A binder at this site has to reconcile two kinds of chemistry. The target, an antibiotic biosynthesis monooxygenase from Gammaproteobacteria, presents helices and strands on which aliphatic side chains lie among glutamates, arginines and a histidine. Covering the nonpolar surface is generally favorable, but it risks stripping water from polar neighbors that then need new partners.

The target sequence is: MSVYYLSARIRATDTQRLDETRRKLAELATVTRKEPACHLFSAFEDSQRSGDFILWECWEGKAGLEAHHAYRHTREYLAQELTEVVEITELTALLRKEL

The starting binder is an antibody Fv: VH: EVQLVESGGGLVQPGGSLRLSCAASGFTMSDYRMNWVRQAPGKGLEWVGEIRGKARDGTTHYAESVKGRFTISRDDSKNSLYLQMNSLKTEDTAVYYCARYKLIWYPAEDPDANKMPWGQGTTVTVSS VL: DIVMTQTPLSLSVTPGQPASISCKSSQSVNLYVGISLLNWVLQKPGQSPQRLIYEASKRDSGVPDRFSGSGSGTDFTLKISRVEAEDVGVYYCMQSLKGFTFGQGTKLEIK

Structure prediction before any mutation:
């Protein structure tokens, strides 16, 4: 089964709620890492652009990402509209899986 | 039953003003994005603007063609949406609809929450 | 601004035959990967608009399964597997990521 890598730049929609956004995004990452099809889900804030975040993600195929979007925790986060997507980059690993 | 009813349309001269209302029943308006959409005679649908729900503090956004002239507001106590139209032009002549929108629905919500009801429309004619 | 382009602008279809409408957006309408905020709206003659499809492929309650939506990102398709007389009207694609933007509409007629 192939793995699916991506990164996403997302941006806070309301700078007056930025602390809430940071907290909620960290909570999302914590729960998301427990998903059976999640190999990597890490959230970072751009140190040179406050309110911009980078998500690094790796899933058990695109089906793993589809399952992620169906979970209650994911849809509840999206419904709050605390962040919006700026850019999605699909990625190919430079190191071949040897195992 | 979820319903939206527009009112306040009429004939107005260029440069005039008009205020449209949209009365909502069967749901709490502040839980949703509410939109105004218009349709000029014989033409397609054109978005006018939105007001977001209380989760986004009722922020508004407008189509470029109406920005600065039109103002959307909401009165949660009356469950009503308003469109204040100033400096009207002949190209503003249209049927004006209000429409409810939910960005993301999930299974724990009321099944009616995902519906996108539209009103019947109210006609605005801007003519000398 | 996101521009939505529909093709064709009109269709004349024999009852029972399939129909297909294409919609392209000038930018991605993805809320996130796998979630495209692309809607299909039908306006029947003399009626208010009604949504048929949301999130590119999900049917609203009460919409017959002969209607299907597909696509993601910028390229979308609405298909009607067997057109019926009640399907006449104007079909609009509508992005709902940043306000609403409608395509020009596709008028469906029965010949």
């Amino acid at each position: 089964m192939s793995v699916y890598y991506l990164s996403a730049r997302i941006r806070a929609t309301d700078t007056q709620r930025l602390d809430e956004t940071r907290r909620k995004l960290a909570e999302l990452a914590t729960v998301t890492r427990k998903e059976p099809a999640c190999h990597l889900f890490s959230a970072f804030e751009d140190s040179q652009r406050s309110g911009d975040f980078i998500l690094w993600e790796c899933w058990e195929g695109k089906a793993g990402l589809e399952a992620h979007h169906a979970y209650r925790h994911t849809r509840e986060y999206l419904a709050q509209e605390l962040t919006e997507v700026v850019e999605i980059t699909e990625l190919t690993a430079l190191l071949r899986k040897e195992l | 039953e979820v319903q939206l009813v527009e009112s306040g349309g009429g004939l107005v001269q260029p440069g005039g003003s008009l205020r449209l209302s949209c009365a909502a029943s069967g749901f709490t308006m502040s839980d949703y994005r509410m939109n105004w959409v218009r349709q000029a005679p014989g033409k397609g649908l054109e978005w006018v603007g939105e007001i977001r729900g209380k989760a986004r503090d009722g922020t508004t956004h407008y189509a470029e063609s109406v920005k600065g002239r039109f103002t959307i507001s909401r009165d949660d106590s009356k469950n009503s949406l308003y469109l204040q139209m100033n400096s009207l032009k002949t190209e503003d002549t249209a049927v004006y609809y209000c429409a409810r929108y939910k960005l993301i629905w999930y299974p724990a919500e009321d099944p009616d929450a995902n519906k996108m009801p539209w009103g019947q429309g109210t006609t605005v004619t801007v003519s000398s | 601004d996101i521009v939505m382009t529909q093709t064709p602008l009109s269709l004349s279809v024999t009852p029972g035959q399939p129909a297909s409408i294409s919609c392209k957006s000038s930018q991605s309408v993805n809320l996130y990967v796998g979630i495209s905020l692309l809607n299909w709206v039908l306006q029947k003659p003399g009626q208010s608009p009604q949504r048929l499809i949301y999130e590119a492929s999900k049917r609203d309650s009460g919409v017959p399964d002969r209607f299907s939506g597909s696509g993601s990102g910028t390229d979308f398709t609405l298909k009607i597997s067997r057109v019926e007389a009640e399907d006449v009207g104007v079909y609009y694609c509508m992005q709902s990521l940043k306000g609403f933007t409608f395509g020009q509409g596709t008028k469906l007629e029965i010949k």

All structures and outcomes here are computed, so each verdict reflects a predicted interface and not a measured affinity. Numbering is sequential along each chain. Binder residues are marked VH or VL, and unmarked residues belong to the target. Each step is made on the running best and compared with it.

Step 1 combines VH I104D/VL Y32I, and predicted binding is reduced. In the starting design, VH Ile104 in CDR-H3 rests against Arg75 and Ala79, while VL Tyr32 in CDR-L1 lies against His69 and Val85. The variant has no reliably modelled binding mode, so its contacts cannot be read. A carboxylate at a packing position and the loss of an aromatic ring could each be costly, but their effects cannot be separated. Neither substitution is kept.

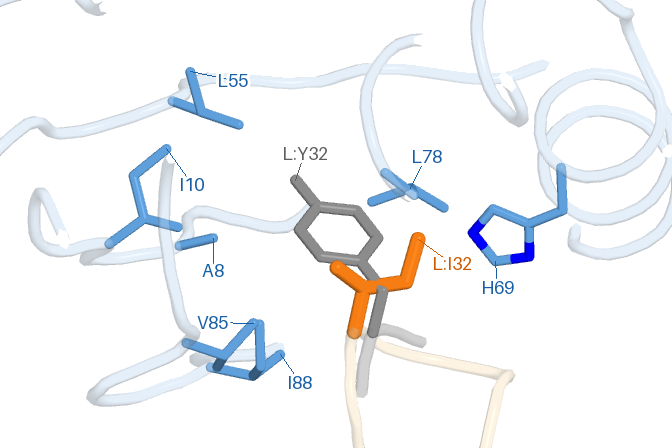
VL Y32I is shown with the old side chain in gray, the new one in orange, and target residues including His69, Val85 and Ile88 in blue. Only one of the repeated predictions is pictured each time, with dashes for its possible hydrogen bonds; the description keeps to bonds found in a majority of the models.

Step 2 makes VH R56Y in CDR-H2, with a negative predicted effect. The arginine lies along Glu81 and forms a salt bridge with it, as do VH Arg33 and VH Arg52. The tyrosine variant cannot be placed on the target with confidence. Loss of a flexible, positively charged side chain beside the glutamate is a plausible cause, and the arginine stays.

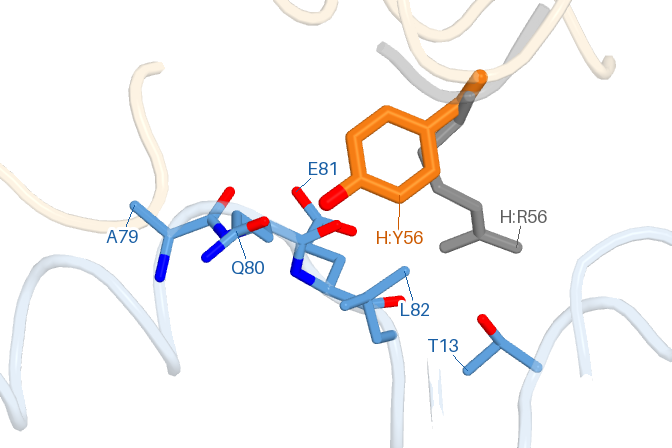
VH R56Y is laid onto the earlier design's pose, near target Thr13, Gln80 and Glu81.

In step 3, VH A108W/VL L31K, predicted affinity falls. Both original residues are peripheral: VH Ala108 in CDR-H3 only grazes Arg72, and VL Leu31 in CDR-L1 just reaches Val85. No dependable arrangement emerges for the variant. The bulky indole or the added charge may be hard to accommodate, but the contacts do not settle the matter. The starting design remains the running best.

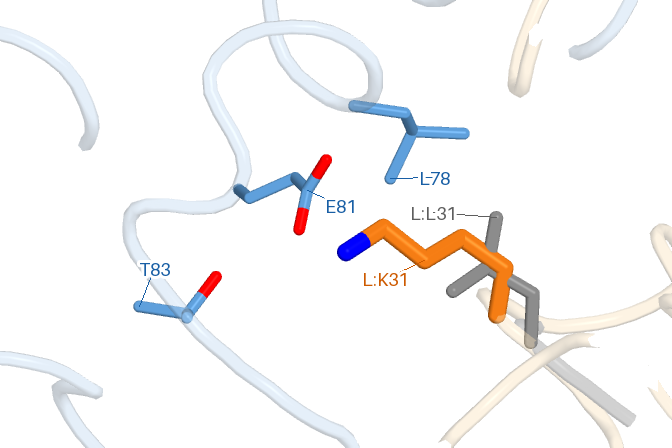
VL L31K is shown with target Leu78, Glu81 and Thr83.

Step 4, VL V33P, leaves predicted binding essentially unchanged. This CDR-L1 valine sits against Leu6, Leu65 and Ile88, and its backbone forms a hydrogen bond with His69. Proline gives up Leu65 but preserves the other interactions. A compact nonpolar ring appears to serve about as well as valine on this aliphatic patch, and the substitution is not adopted.

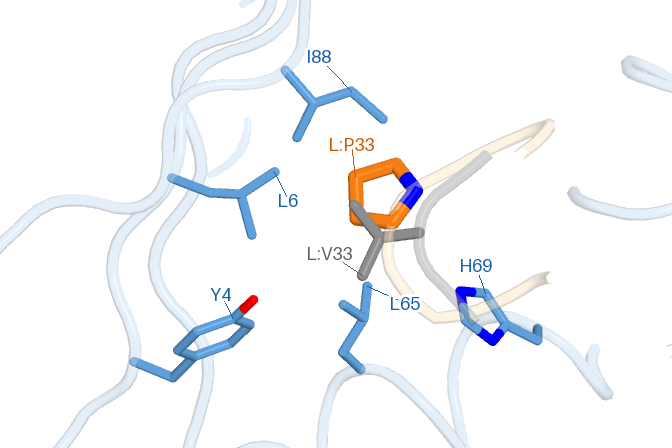
VL V33P is shown among target Leu6, Leu65, His69 and Ile88.

Step 5 tries VL V33I at the same position, and the predicted effect is neutral. Isoleucine retains Leu65, Ile88 and the backbone hydrogen bond to His69, while exchanging Leu6 for Glu90. The similar showing of three nonpolar residues suggests that exact shape matters little here. Valine is retained.

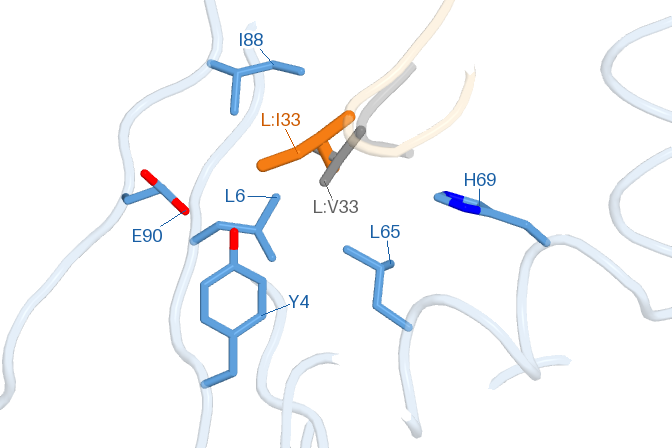
VL V33I is shown with target Leu6, Leu65, His69, Ile88 and Glu90.

With VH R56K in step 6, predicted affinity holds about level. Lysine still lies against Glu81, although the salt bridge is lost. It also donates a hydrogen bond to the backbone of Gln80 and approaches the like charge of Arg17. These changes may roughly cancel. Taken with the tyrosine result, this suggests that a long cationic side chain matters more than that particular salt bridge. The running best keeps its arginine.

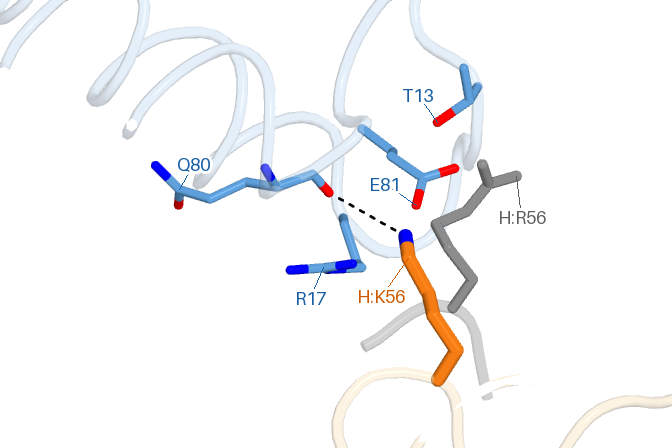
VH R56K is shown beside target Thr13, Arg17, Gln80 and Glu81.

Step 7 introduces VL I35M in CDR-L1, and predicted binding is about the same. The branched isoleucine and the more flexible methionine both lean on His69. Methionine finds no additional partner, which may explain the lack of effect, and it is not carried forward.

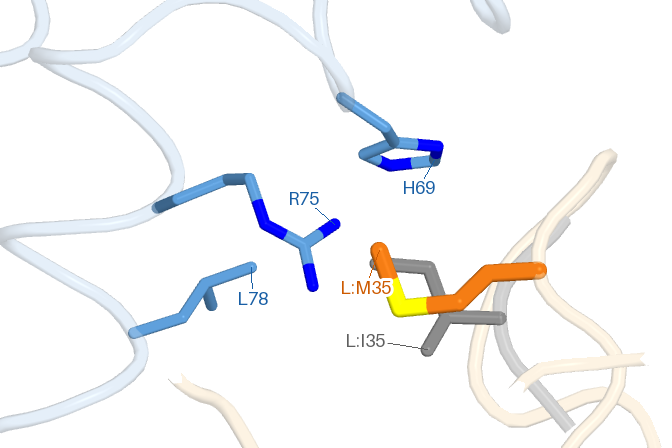
VL I35M is shown with target His69, Arg75 and Leu78.

Step 8, VH I104V, has no appreciable predicted effect. Although one carbon smaller, valine maintains the packing against Arg75 and Ala79 and also meets Leu78. This helical surface seems to accept either branched aliphatic residue, and an extra contact need not bring an advantage. The running best is still the starting design.

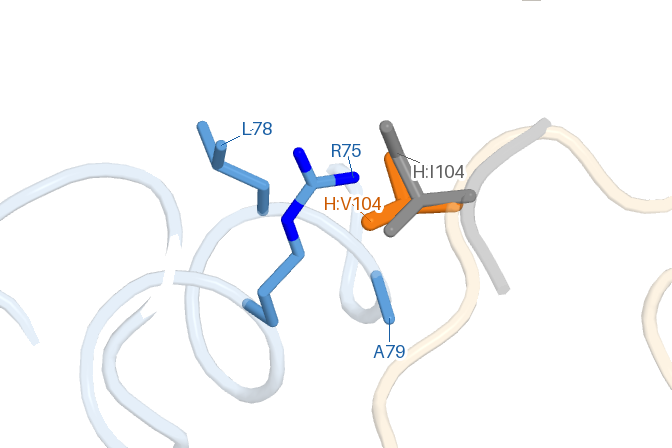
VH I104V is shown against target Arg75, Leu78 and Ala79.

Step 9 makes VL L31Y, and predicted binding is improved. Where leucine only brushes Val85, tyrosine packs against Leu78 and forms a hydrogen bond with its backbone. Nearby, VL Asn30 gains contact with Ile88 and VL Tyr32 with Thr74. The likely advantage is reach: the ring supplies nonpolar surface and carries a hydroxyl far enough to engage the target's main chain. This variant becomes the running best.

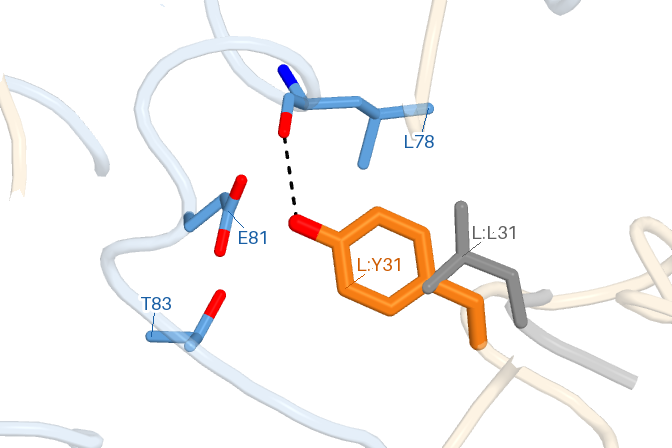
VL L31Y is shown with target Leu78, Glu81 and Thr83.

Step 10 pairs VH I104F/VL G34T, and predicted affinity rises sharply. In the running best, VH Ile104 contacts Arg75, Leu78 and Ala79; phenylalanine keeps only the nonpolar Leu78 and Ala79. In CDR-L1, VL Gly34 scarcely meets His69, whereas threonine forms a hydrogen bond with it and packs against Leu65 and Glu66. Its methyl and hydroxyl groups seem well matched to that mixed surface.

The Fv also shifts on the target. VH Arg56 gains contact with Thr13 and a salt bridge to Glu84, and VL Tyr31 reaches Val85 while losing its hydrogen bond to Leu78. The contacts of VH Leu103 with Glu81 and VL Asn30 with Ile88 disappear. The gain cannot be assigned to either substitution alone, and both are carried forward.

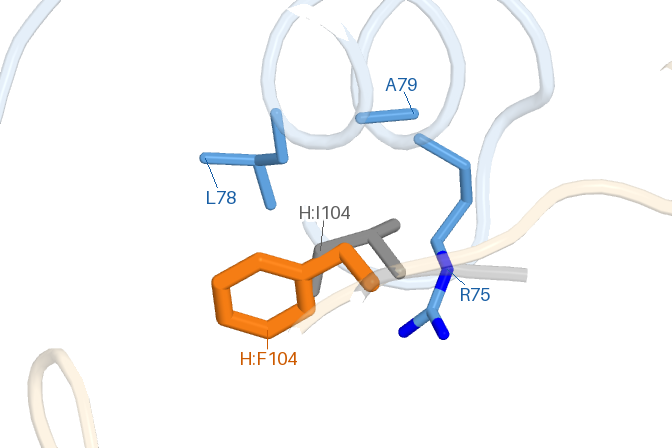
VH I104F is shown against target Arg75, Leu78 and Ala79.

Step 11 reverses a charge in CDR-H2 with VH D57K, and predicted binding is effectively unchanged. The aspartate has no persistent partner on the target, and lysine only skims Asp14 and Gln16. Elsewhere, VL Tyr31 picks up packing against Leu78. The substituted position is probably too peripheral for its charge to count for much, and aspartate stays.

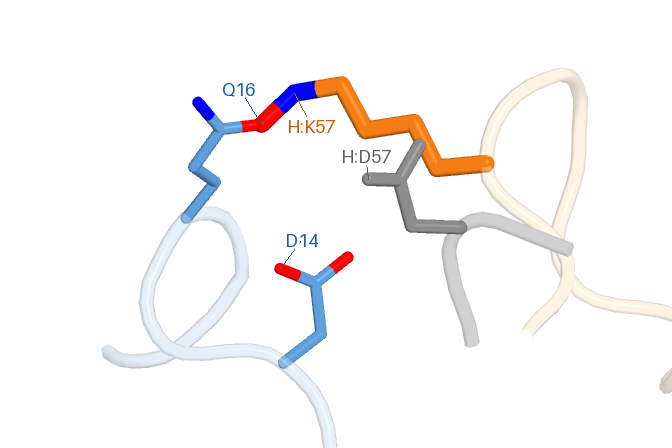
VH D57K is shown near target Asp14 and Gln16, with the old binder laid onto the new pose.

For VL I35V in step 12, the predicted effect is neutral. Valine contacts His69, as isoleucine and methionine do, so the position appears tolerant of nonpolar side chains. Salt bridges appear from VH Arg52 to Glu81 and from VH Glu109 to Arg72, and VL Tyr32 meets Leu65, yet these additions bring no net predicted benefit. Isoleucine is retained.

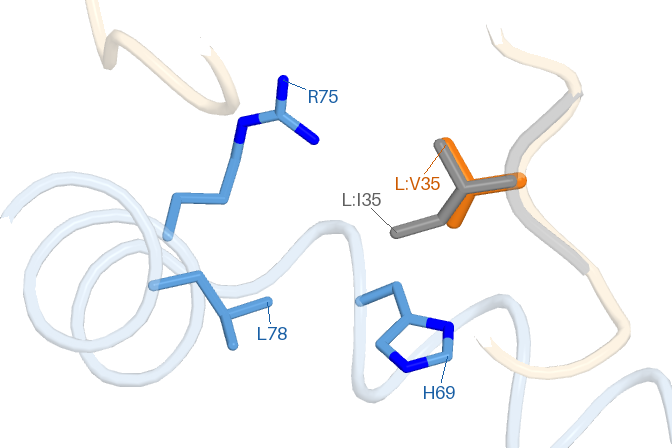
VL I35V is shown with target His69, Arg75 and Leu78.

Step 13 combines VH R33F/VL Y32A, and predicted affinity falls steeply. VH Arg33 in CDR-H1 forms a salt bridge with Glu81, which phenylalanine hardly reaches. VL Tyr32, in the running best, nestles among Leu6, Ala8, Glu57, His69, Val85 and Ile88 and forms a hydrogen bond with Glu57; alanine retains only glancing contact with His69 and Ile88. VH Asp57 also ends up near the like charge of Asp14. Both the lost ion pair and the vacated pocket plausibly contribute, in unknown proportions. Neither substitution is kept.

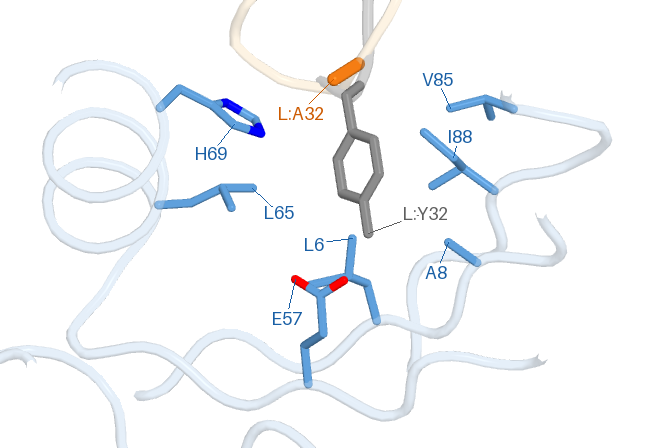
VL Y32A is shown among target Leu6, Ala8, Glu57, His69, Val85 and Ile88.

Step 14 places VH Y106P in CDR-H3, and predicted binding stays about level. Tyrosine spreads across Arg72, Arg75 and Glu76, whereas proline touches only Glu76. Meanwhile, VH Glu109 gains a salt bridge to Arg72 and VL Tyr32 gains contact with Leu65. Either these gains offset the loss or the aromatic ring contributes little. Proline is not adopted.

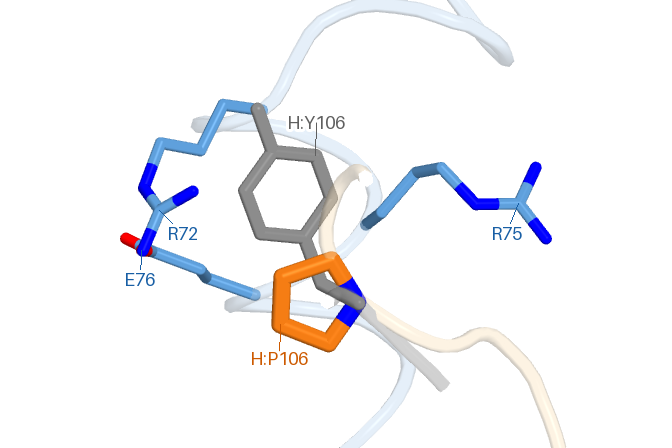
VH Y106P is shown beside target Arg72, Arg75 and Glu76.

In step 15, VH Y106F, predicted affinity is again little changed. Phenylalanine stays against Arg72 and Arg75 but no longer contacts Glu76. The tyrosine hydroxyl therefore appears dispensable, although removing it offers no advantage, and the running best stands.

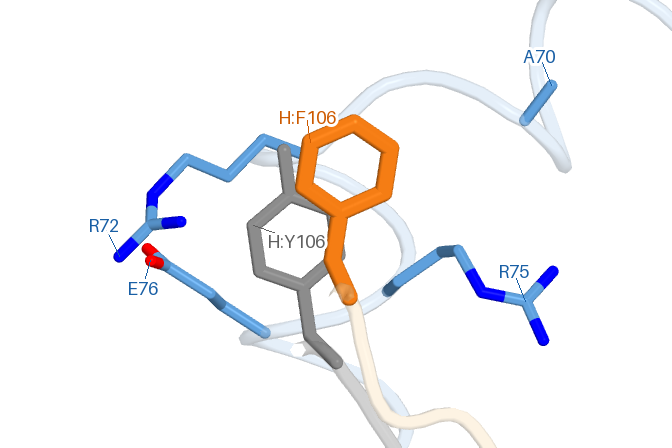
VH Y106F is shown with target Ala70, Arg72, Arg75 and Glu76.

Step 16 makes VH Y106V, and the predicted effect is positive. Valine leaves the charged Arg72, Arg75 and Glu76 and settles against Ala79. The adjacent VH Pro107 takes up contact with Arg72, and VL Tyr31 gains a hydrogen bond to the backbone of Val85. Smaller size alone is an unlikely explanation, since proline is neutral. A short branched side chain may instead fit against Ala79 in a way that the other residues tried do not. The substitution is kept.

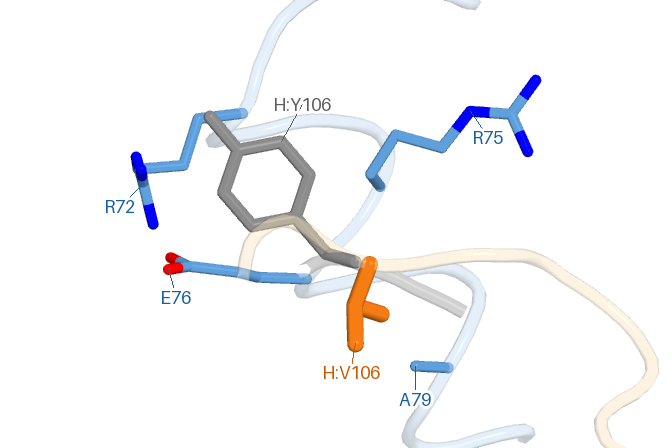
VH Y106V is shown with target Arg72, Arg75, Glu76 and Ala79.

The best design overall carries VH I104F/Y106V and VL L31Y/G34T. Its predicted binding is greatly improved over the start, and its interface is modelled with confidence.

Its sequence is: VH: EVQLVESGGGLVQPGGSLRLSCAASGFTMSDYRMNWVRQAPGKGLEWVGEIRGKARDGTTHYAESVKGRFTISRDDSKNSLYLQMNSLKTEDTAVYYCARYKLFWVPAEDPDANKMPWGQGTTVTVSS VL: DIVMTQTPLSLSVTPGQPASISCKSSQSVNYYVTISLLNWVLQKPGQSPQRLIYEASKRDSGVPDRFSGSGSGTDFTLKISRVEAEDVGVYYCMQSLKGFTFGQGTKLEIK

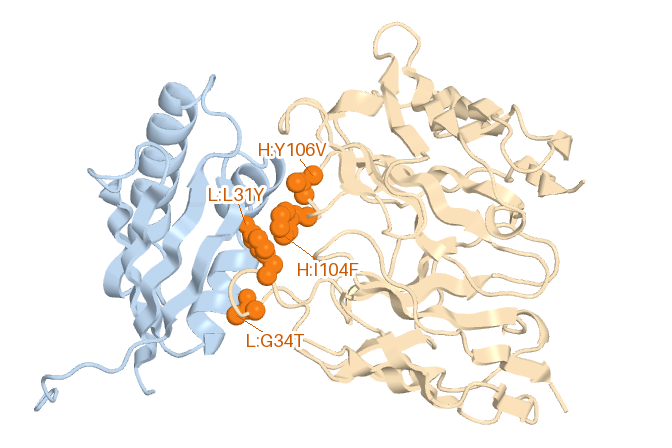
The whole final complex is shown with the target in pale blue, the binder in pale orange, and the side chains that differ from the start as orange spheres.

The predictions favor a binder whose CDR-L1 combines packing with hydrogen bonds where the target's strands meet its helices. VL Tyr31 engages Val85 and its backbone, VL Tyr32 sits among Ala8, His69, Val85 and Ile88 while bonding to Glu57, and VL Thr34 covers Leu65 and Glu66 while bonding to His69. Of these hydroxyl-bearing residues, only VL Tyr31 is supported by an isolated substitution. VL positions 33 and 35, against Leu65 and His69 respectively, accept each of the nonpolar alternatives tried.

In CDR-H3, the favored side chains are hydrophobic: VH Phe104 on Leu78, VH Trp105 along Arg75, and the small, branched VH Val106 on Ala79. Complementary charges complete the modelled interface, with VH Arg33 and VH Arg56 facing Glu81, the latter also reaching Glu84, and VL Glu55 pairing with Arg75. Lysine is tolerated at VH position 56 in the starting design.

The clearest change to avoid is replacing that cation with tyrosine. On the less direct evidence of paired substitutions, the predictions also disfavor removing the ring of VL Tyr32, exchanging VH Arg33 for phenylalanine, and placing aspartate at VH position 104, tryptophan at VH position 108 or lysine at VL position 31.